The target is the bacterial TrpR-like protein YerC/YecD.

Target sequence: MAEWDNQETADLMRAVLSLKNASEAKRFFRDLLTEGELLEMGRRWKAARMLHDGASYATVEAETGLSSATVARISKWLKEGTGGYRVVLKRLS

Starting binder sequence: SEEEEEIEEIYKIFAKYLRKADEFKAKGDIEGFLEWLKKNIEELAKKVKAHPDRVKEFLKELLKEMGVSEEDLEEVMKLFEEALKAQ

Predicted complex (target, then binder):
Amino acid sequence: MAEWDNQETADLMRAVLSLKNASEAKRFFRDLLTEGELLEMGRRWKAARMLHDGASYATVEAETGLSSATVARISKWLKEGTGGYRVVLKRLS
Amino acid sequence: SEEEEEIEEIYKIFAKYLRKADEFKAKGDIEGFLEWLKKNIEELAKKVKAHPDRVKEFLKELLKEMGVSEEDLEEVMKLFEEALKAQ
């Protein structure tokens, strides 16, 4: 069993699945995370959306301010990860 | 543009290095990853000399994620700098 896949993260996923709307999600994540962590998550999700839509790496770096290492990891996970990005991107398309 | 094409090629290299790091991490063999990286450091410098700062930041972040010591990180970065100057 992977270290990240444990009872604590499972409980977190149950909390996430209980959120009913954007207002509840914003409040929960703002309470759970520091402001900086939440902003970083937003930039990472924007990068994933941009890469999925075919944006160049240079454009993604410029528009998100994320490091090349972070953008490379997101690109790798879009292609070879757990499918989590793809599930959400498909649903929101 | 020519710069965007260069960056695209560098990202292919980043993907290769991320996969290699993941392989060694899955085996718990951080020292093996360091050995592999040092063996490949000159070839890396040759391929990415157009974008040295981008690659330096990538290497630093990768080594920190792998949990290497500060001493080993500094050694790798020094070797990369020396390899870049040799180009």
């Amino acid at each position: 069993m992977a270290e990240w896949d444990n009872q604590e993260t499972a409980d977190l996923m149950r909390a996430v699945l209980s959120l009913k709307n954007a207002s509840e999600a914003k409040r929960f994540f703002r309470d759970l995370l520091t402001e900086g962590e939440l902003l970083e998550m937003g930039r990472r999700w924007k990068a994933a959306r941009m890469l999925h839509d075919g944006a160049s790496y240079a454009t993604v770096e410029a528009e998100t301010g994320l490091s090349s290492a972070t953008v490379a990891r997101i690109s790798k996970w879009l292609k070879e990860g757990t499918g989590g990005y793809r599930v959400v991107l498909k649903r929101l398309s | 543009s020519e710069e965007e094409e260069e960056i695209e090629e560098i990202y292919k290299i980043f993907a290769k290095y991320l996969r290699k790091a993941d392989e060694f991490k899955a085996k718990g063999d951080i020292e093996g990853f360091l050995e592999w990286l040092k063996k490949n450091i000159e070839e890396l410098a040759k391929k990415v000399k157009a974008h040295p700062d981008r690659v330096k930041e990538f290497l630093k972040e990768l080594l920190k994620e792998m949990g290497v010591s500060e001493e080993d990180l500094e050694e790798v970065m020094k070797l990369f700098e020396e390899a870049l100057k040799a180009q």

All structures and binding changes described here were computed by a predictive model, not measured.

## Round 1: Y11I, F14W, E61D

In the binder's first helix, Y11 lay against target Y57, E61, S68, V71 and A72, hydrogen bonding to E61 and the S68 backbone, while F14 touched target A72. The binder's own E61, in helix 3, hydrogen bonded to target S67 and rested on A69.

With all three swapped, predicted affinity decreased sharply, and no reliable pose emerged. Isoleucine lacks tyrosine's ring and hydroxyl, making Y11I a plausible but unproven cause. The starting design remained the baseline.

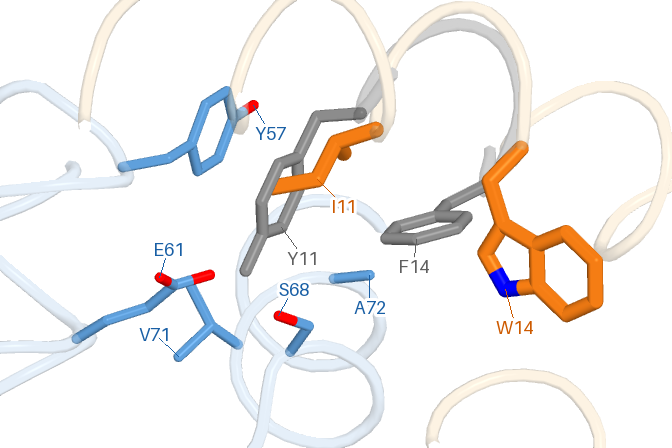
Y11I and F14W overlaid on the earlier pose near target Y57, E61 and A72, with old side chains gray, new ones orange and target residues blue. Each close-up shows one of several predicted models, with close polar atoms joined by dashes; some don't hold up in repeat predictions, and the text doesn't count them.

## Round 2: R19F, L62G, E65N

Binder R19 and E65 formed salt bridges with target E80 and R73, respectively, and binder L62 grazed R73.

The variant ranked far worse and could not be docked with confidence. Both charge pairs had been removed, and glycine may also have loosened helix 3.

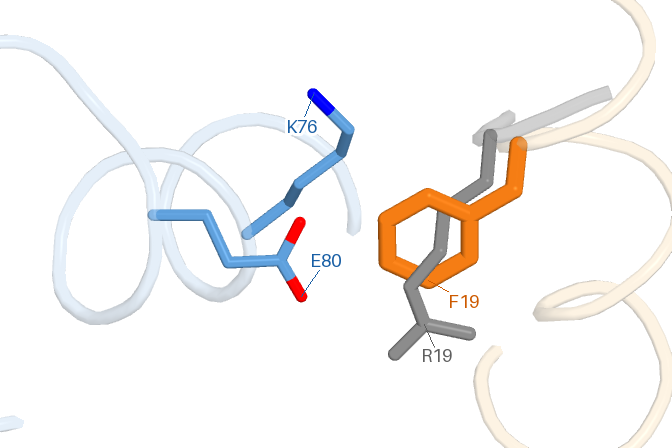
R19F overlaid on the earlier pose beside target K76 and E80.

## Round 3: L18M, L37F, R54F

Binder L18 sat against target A72, R73 and K76. Binder R54 paired with target E61 and both touched and hydrogen bonded to S68, while L37, in helix 2, had no lasting contact.

This design ranked worse and adopted a different pose, with M18 on target Y57 and A72, F54 on target K76, and F37 still uninvolved. Losing the positive charge at 54 may have helped release the original arrangement.

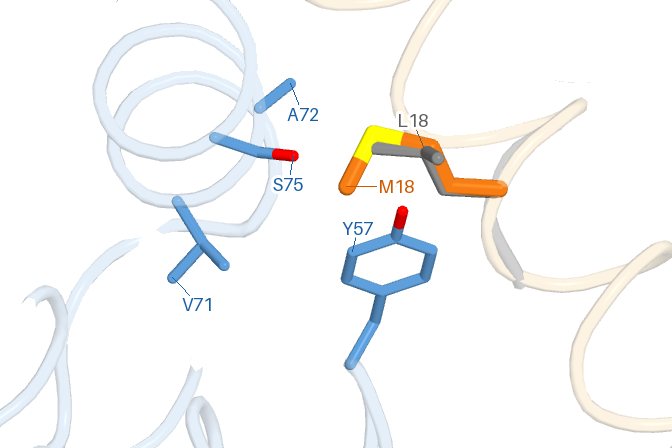
L18M near target Y57, V71, A72 and S75, with the old binder overlaid on the new pose.

## Round 4: E61F

This swap replaced only binder E61, the residue that met target S67 and A69.

The result was expected to be a much weaker binder, and its placement was uncertain. Target S67 sits just ahead of a helix, where an acidic partner is often welcome. A bulky phenyl ring cannot make the same hydrogen bond and probably fitted poorly.

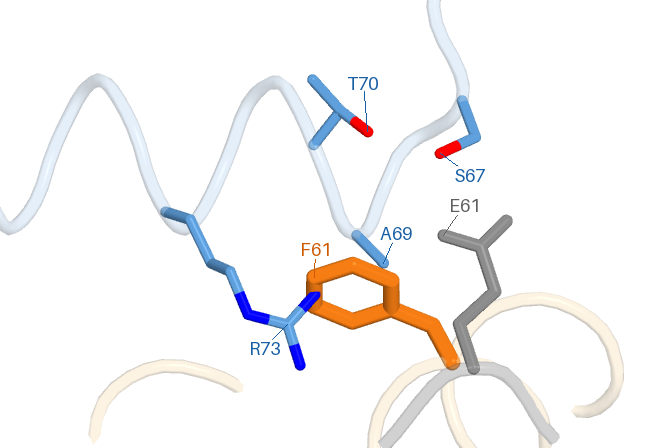
E61F overlaid on the earlier pose near target S67, A69, T70 and R73.

## Round 5: K16E

Binder K16 belonged to helix 1 but made no consistent contact with the target.

Predicted affinity increased, and K16E entered the baseline. E16 did not engage the target either, while binder Y11 lost its packing on target E61, and binder Y11 and R54 lost their hydrogen bonds to target S68. The contacts do not explain the gain, although a more negative binder might suit the target's nearby basic residues.

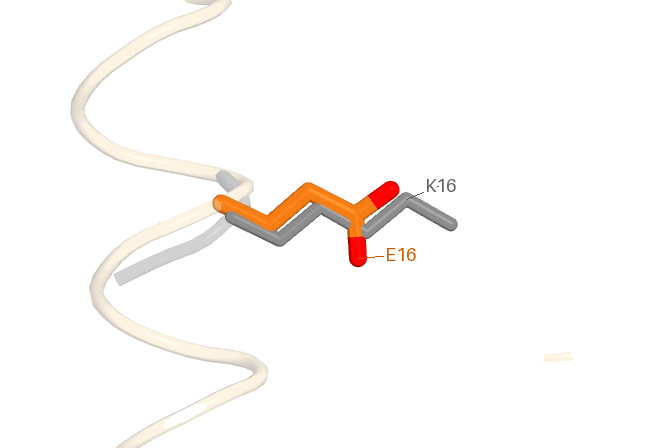
K16E, with no target residue close enough to be drawn.

## Round 6: E4D, Y11L, L18I, R19K

Along helix 1, binder E4 hydrogen bonded to target S56, and Y11 covered the patch around target Y57 and V71. Binder L18 met target A72, R73 and K76, and R19 reached target K76 and E80.

Together these swaps ranked far worse, leaving no trustworthy pose. Three were chemically conservative, so suspicion fell on Y11L, which again removed the aromatic ring.

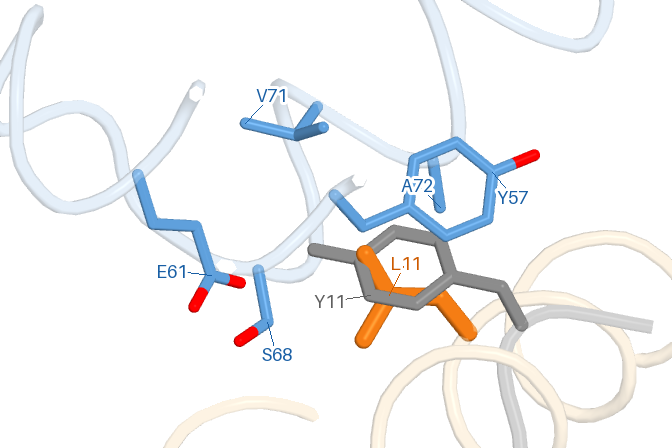
Y11L beside target Y57, E61, S68, V71 and A72.

## Round 7: A15I, L18V, M77L

Binder A15 only brushed target K76, whereas L18 leaned on target A72, R73 and K76. Binder M77, in helix 4, had no regular target contact.

The design was expected to be a stronger binder, and all three swaps were carried forward. I15 now spanned target A72, S75 and K76, V18 kept R73, and L77 stayed off the interface. Binder I7 gained target A58, and E8 gained target S56 and a hydrogen bond to the Y57 backbone, while F14 left target A72. Isoleucine probably filled space that alanine had left empty, perhaps helped by the smaller neighbor at 18.

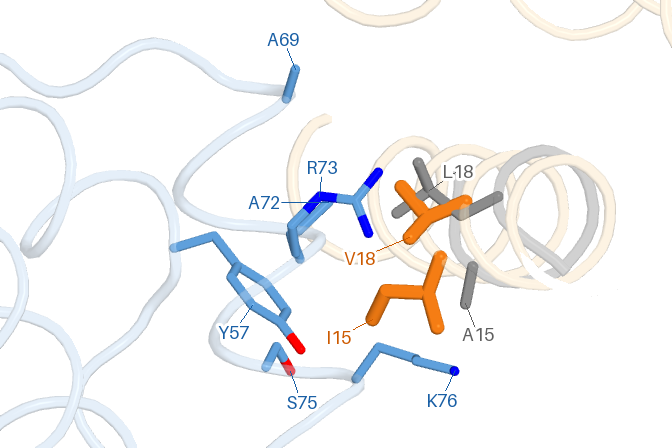
A15I and L18V near target A72, R73, S75 and K76.

## Round 8: E8H, F58L, E65P

Binder E8 touched target S56 and Y57 and hydrogen bonded to the Y57 backbone. In helix 3, F58 lay on target S68 and A69, and E65 paired with target R73.

A large decrease in predicted affinity followed, with no dependable pose. Proline both removes the salt bridge and tends to break helices, though the other swaps may have contributed.

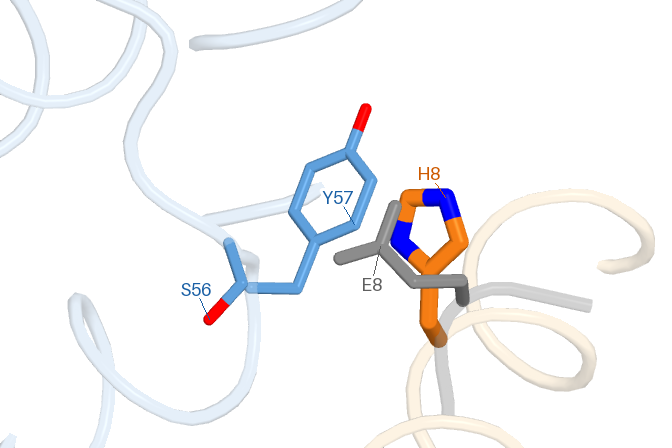
E8H overlaid on the earlier pose beside target S56 and Y57.

## Round 9: K60R

Binder K60, in helix 3, had no persistent partner on the target.

The ranking was essentially unchanged, and the baseline stood. R60 also stayed clear of the target, so exchanging one positive side chain for another probably altered little.

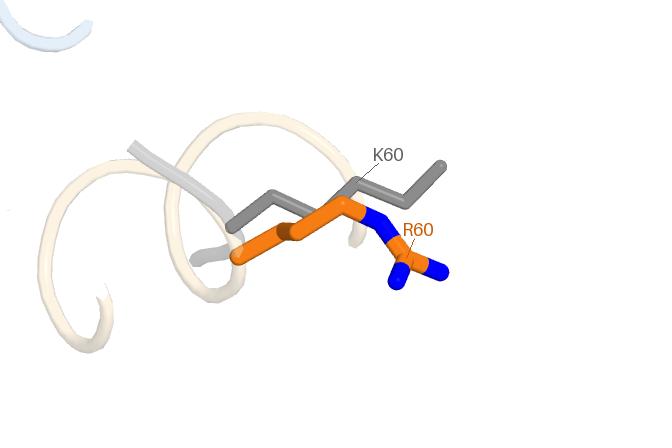
K60R, with no target residue near enough to be shown.

## Round 10: D22Y, R54Y, E61W

Binder D22 formed salt bridges with target R73 and K76, binder R54 paired with target E61, and binder E61 rested on target A69.

The variant ranked far worse and found no convincing position. Large aromatics had replaced charges that complemented the target, and round 4 had shown that a ring at binder position 61 could suffice for such a drop.

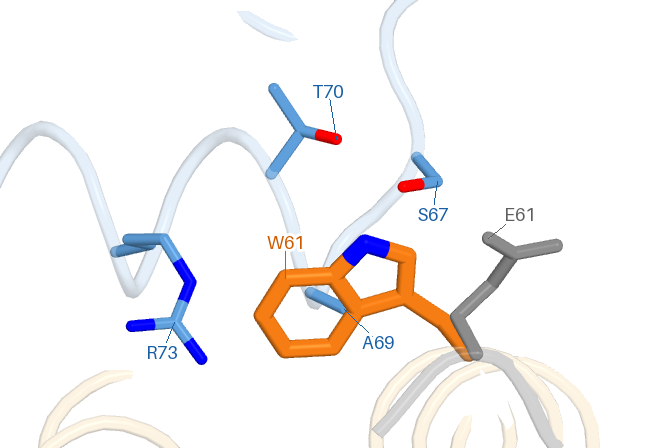
E61W overlaid on the earlier pose near target S67, A69, T70 and R73.

## Round 11: Y11K

Binder Y11 contacted target Y57, E61, S68, V71 and A72, with hydrogen bonds to E61 and S68.

This swap alone decreased predicted affinity greatly, and the pose became unreliable. Lysine could in principle pair with target E61, but its thin, flexible chain probably could not cover the nonpolar patch as a ring did.

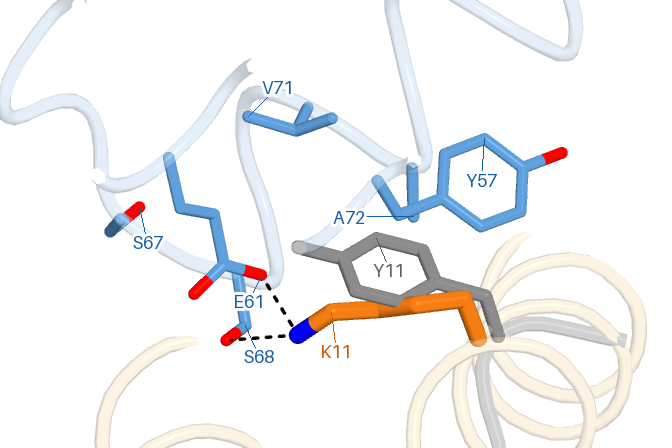
Y11K among target Y57, E61, S68, V71 and A72.

## Round 12: E8D, R19K, D22E

Binder E8 met target S56 and Y57, R19 met target K76 and E80, and D22 paired with target R73 and K76.

Predicted affinity stayed about level, so the baseline was retained. D8 kept its backbone hydrogen bond to target Y57 but lost S56, and K19 preserved arginine's contacts. E22 kept target K76 and traded R73 for packing and a hydrogen bond with W77, while binder Y11 lost its bond to target S68. With their charges preserved, these positions apparently tolerated changes in length.

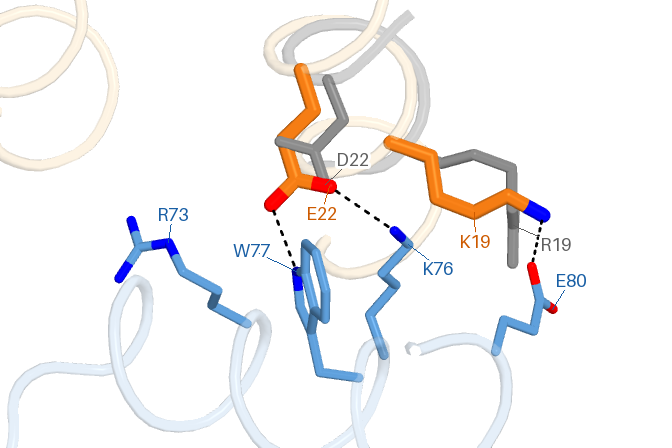
D22E and R19K beside target R73, K76, W77 and E80.

## Round 13: E8Q, Y11R, D22E, R54K

Binder E8 and Y11 both touched target Y57, with Y11 extending to V71 and A72. Binder D22 paired with target R73 and K76, and binder R54 with target E61.

The combination was expected to be a far weaker binder and had no well-defined pose. Y11R resembled the damaging Y11K and was the likeliest cause, so little could be concluded about its companions.

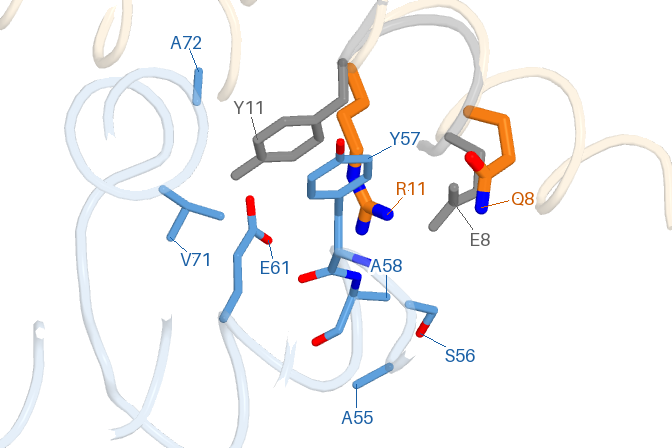
Y11R and E8Q overlaid on the earlier pose near target S56, Y57, E61 and V71.

## Round 14: F14N, R19Y, L62R, E65D

Binder F14 rested on target S68, and R19 on target K76 while pairing with E80. Binder L62 skimmed target A69 and R73, and E65 formed a salt bridge with R73.

Predicted affinity decreased steeply, and the model could not place the binder reliably. Tyrosine could not keep the charge pair with target E80, and arginine at 62 may have repelled target R73, but neither effect was isolated.

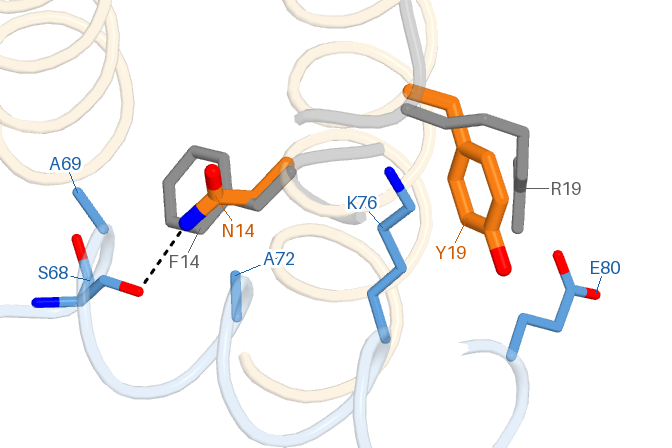
R19Y and F14N near target S68, A72, K76 and E80.

## Round 15: E8I, D22S, E65H

Binder E8 hydrogen bonded to the target's Y57 backbone, while binder D22 and E65 both paired with target R73, and D22 also with K76.

This variant ranked far worse, without a credible pose. Removing these acids together probably left the target's basic patch without partners and cost the hydrogen bond at Y57.

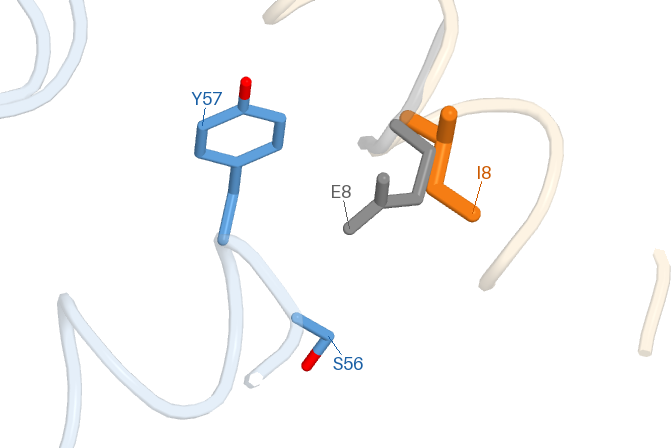
E8I overlaid on the earlier pose next to target S56 and Y57.

## Round 16: I7V, E8K, Y11F, E65T

Binder I7 touched target A58, and E8 target S56 and Y57. Binder Y11 hydrogen bonded to target E61 and S68, and E65 paired with target R73.

The design ranked worse, although a pose survived. F11 kept all of tyrosine's packing without its hydrogen bonds, while V7, K8 and T65 made only glancing contacts. Binder D22 and R54 gained hydrogen bonds to target W77 and S68, respectively. The ring thus seemed enough to seat position 11, with the decline attributable to any of the lost contacts.

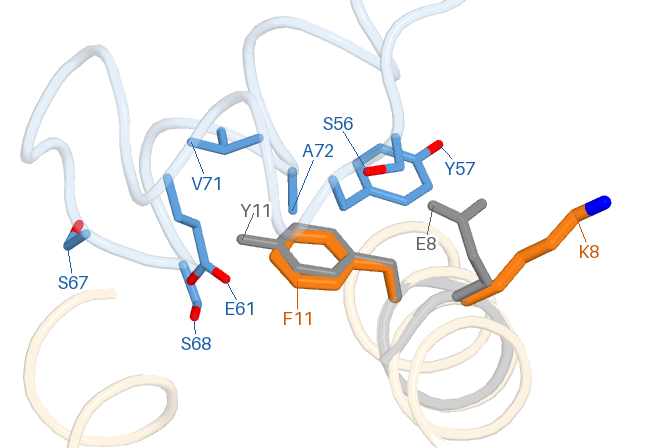
Y11F and E8K near target S56, Y57, E61, S68 and V71.

## Round 17: L37V, V48G, R54K, L62Q

Binder L37 and V48, in helix 2, had no stable target contacts. Binder R54 paired with target E61, and L62 lightly touched target A69 and R73.

Predicted affinity increased, and these swaps joined the baseline. K54 kept the salt bridge, Q62 just reached target R73, and V37 and G48 remained off the interface. Binder V18 gained target A72, and D22 a hydrogen bond to target W77. A subtle settling of the helices may have helped, but no single swap could be credited.

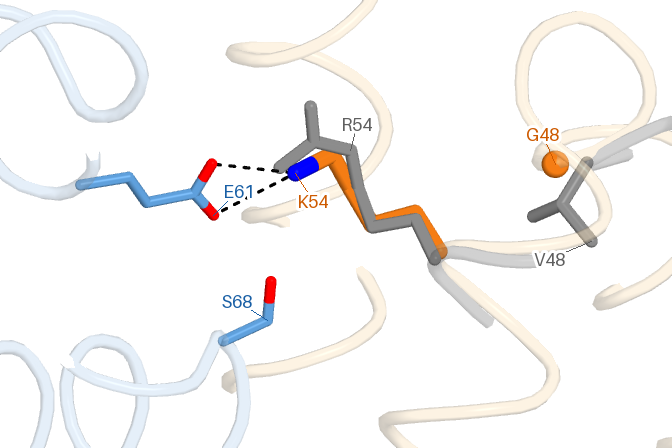
R54K and V48G, with target E61 and S68 drawn.

## Round 18: Y11L, I15K, V18A

Binder Y11 covered the patch around target Y57 and V71, I15 lay on target A72, S75 and K76, and V18 on target A72, R73 and K76.

The outcome was a much worse ranking and no secure pose. The swaps stripped nonpolar bulk from successive helical turns and put a positive charge near target K76, which probably undid the central packing.

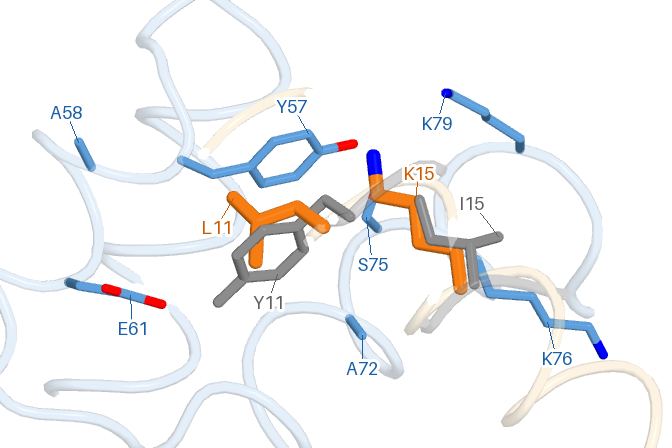
Y11L and I15K overlaid on the earlier pose near target Y57, A72, S75 and K76.

## What the predictions favor

The best design came from round 17 and carried A15I, K16E, L18V, L37V, V48G, R54K, L62Q and M77L. It ranked far better than the start and had a confidently predicted interface.

Final binder sequence: SEEEEEIEEIYKIFIEYVRKADEFKAKGDIEGFLEWVKKNIEELAKKGKAHPDKVKEFLKEQLKEMGVSEEDLEEVLKLFEEALKAQ

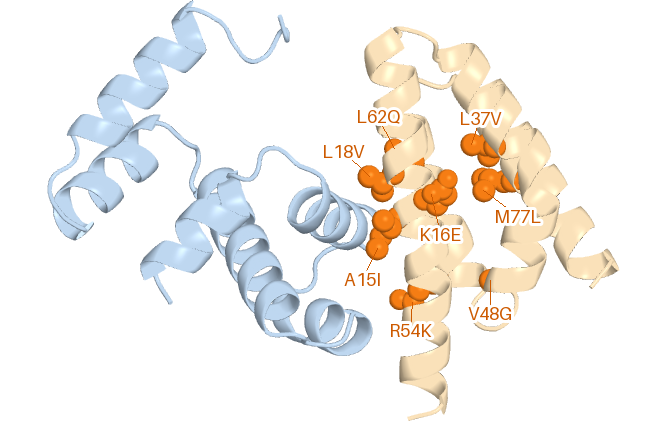
The final complex, with the target pale blue, the binder pale orange and side chains that differ from the start as orange spheres.

The predictions favored a nonpolar stripe along binder helix 1, anchored by an aromatic ring at 11, preferably tyrosine, against target Y57, V71 and A72. Branched hydrophobic residues at 15 and 18 continued it across target A72 to K76. Binder I7, F14 and F58 added packing on target A58, S68 and A69, respectively.

Around this stripe, the models preferred complementary charges: acids at binder 22 and 65 for target K76 and R73, and lysine or arginine at binder 19 and 54 for target E80 and E61. An acid at binder 8 suited the target's Y57 backbone, and glutamate at binder 61 suited target S67 and A69.

The clearest things to avoid, each tested alone, were lysine at binder 11 and phenylalanine at binder 61. More tentatively, since the evidence came from combined swaps, the predictions disfavored other nonaromatic residues at 11, proline in helix 3 and removal of the surrounding charge pairs.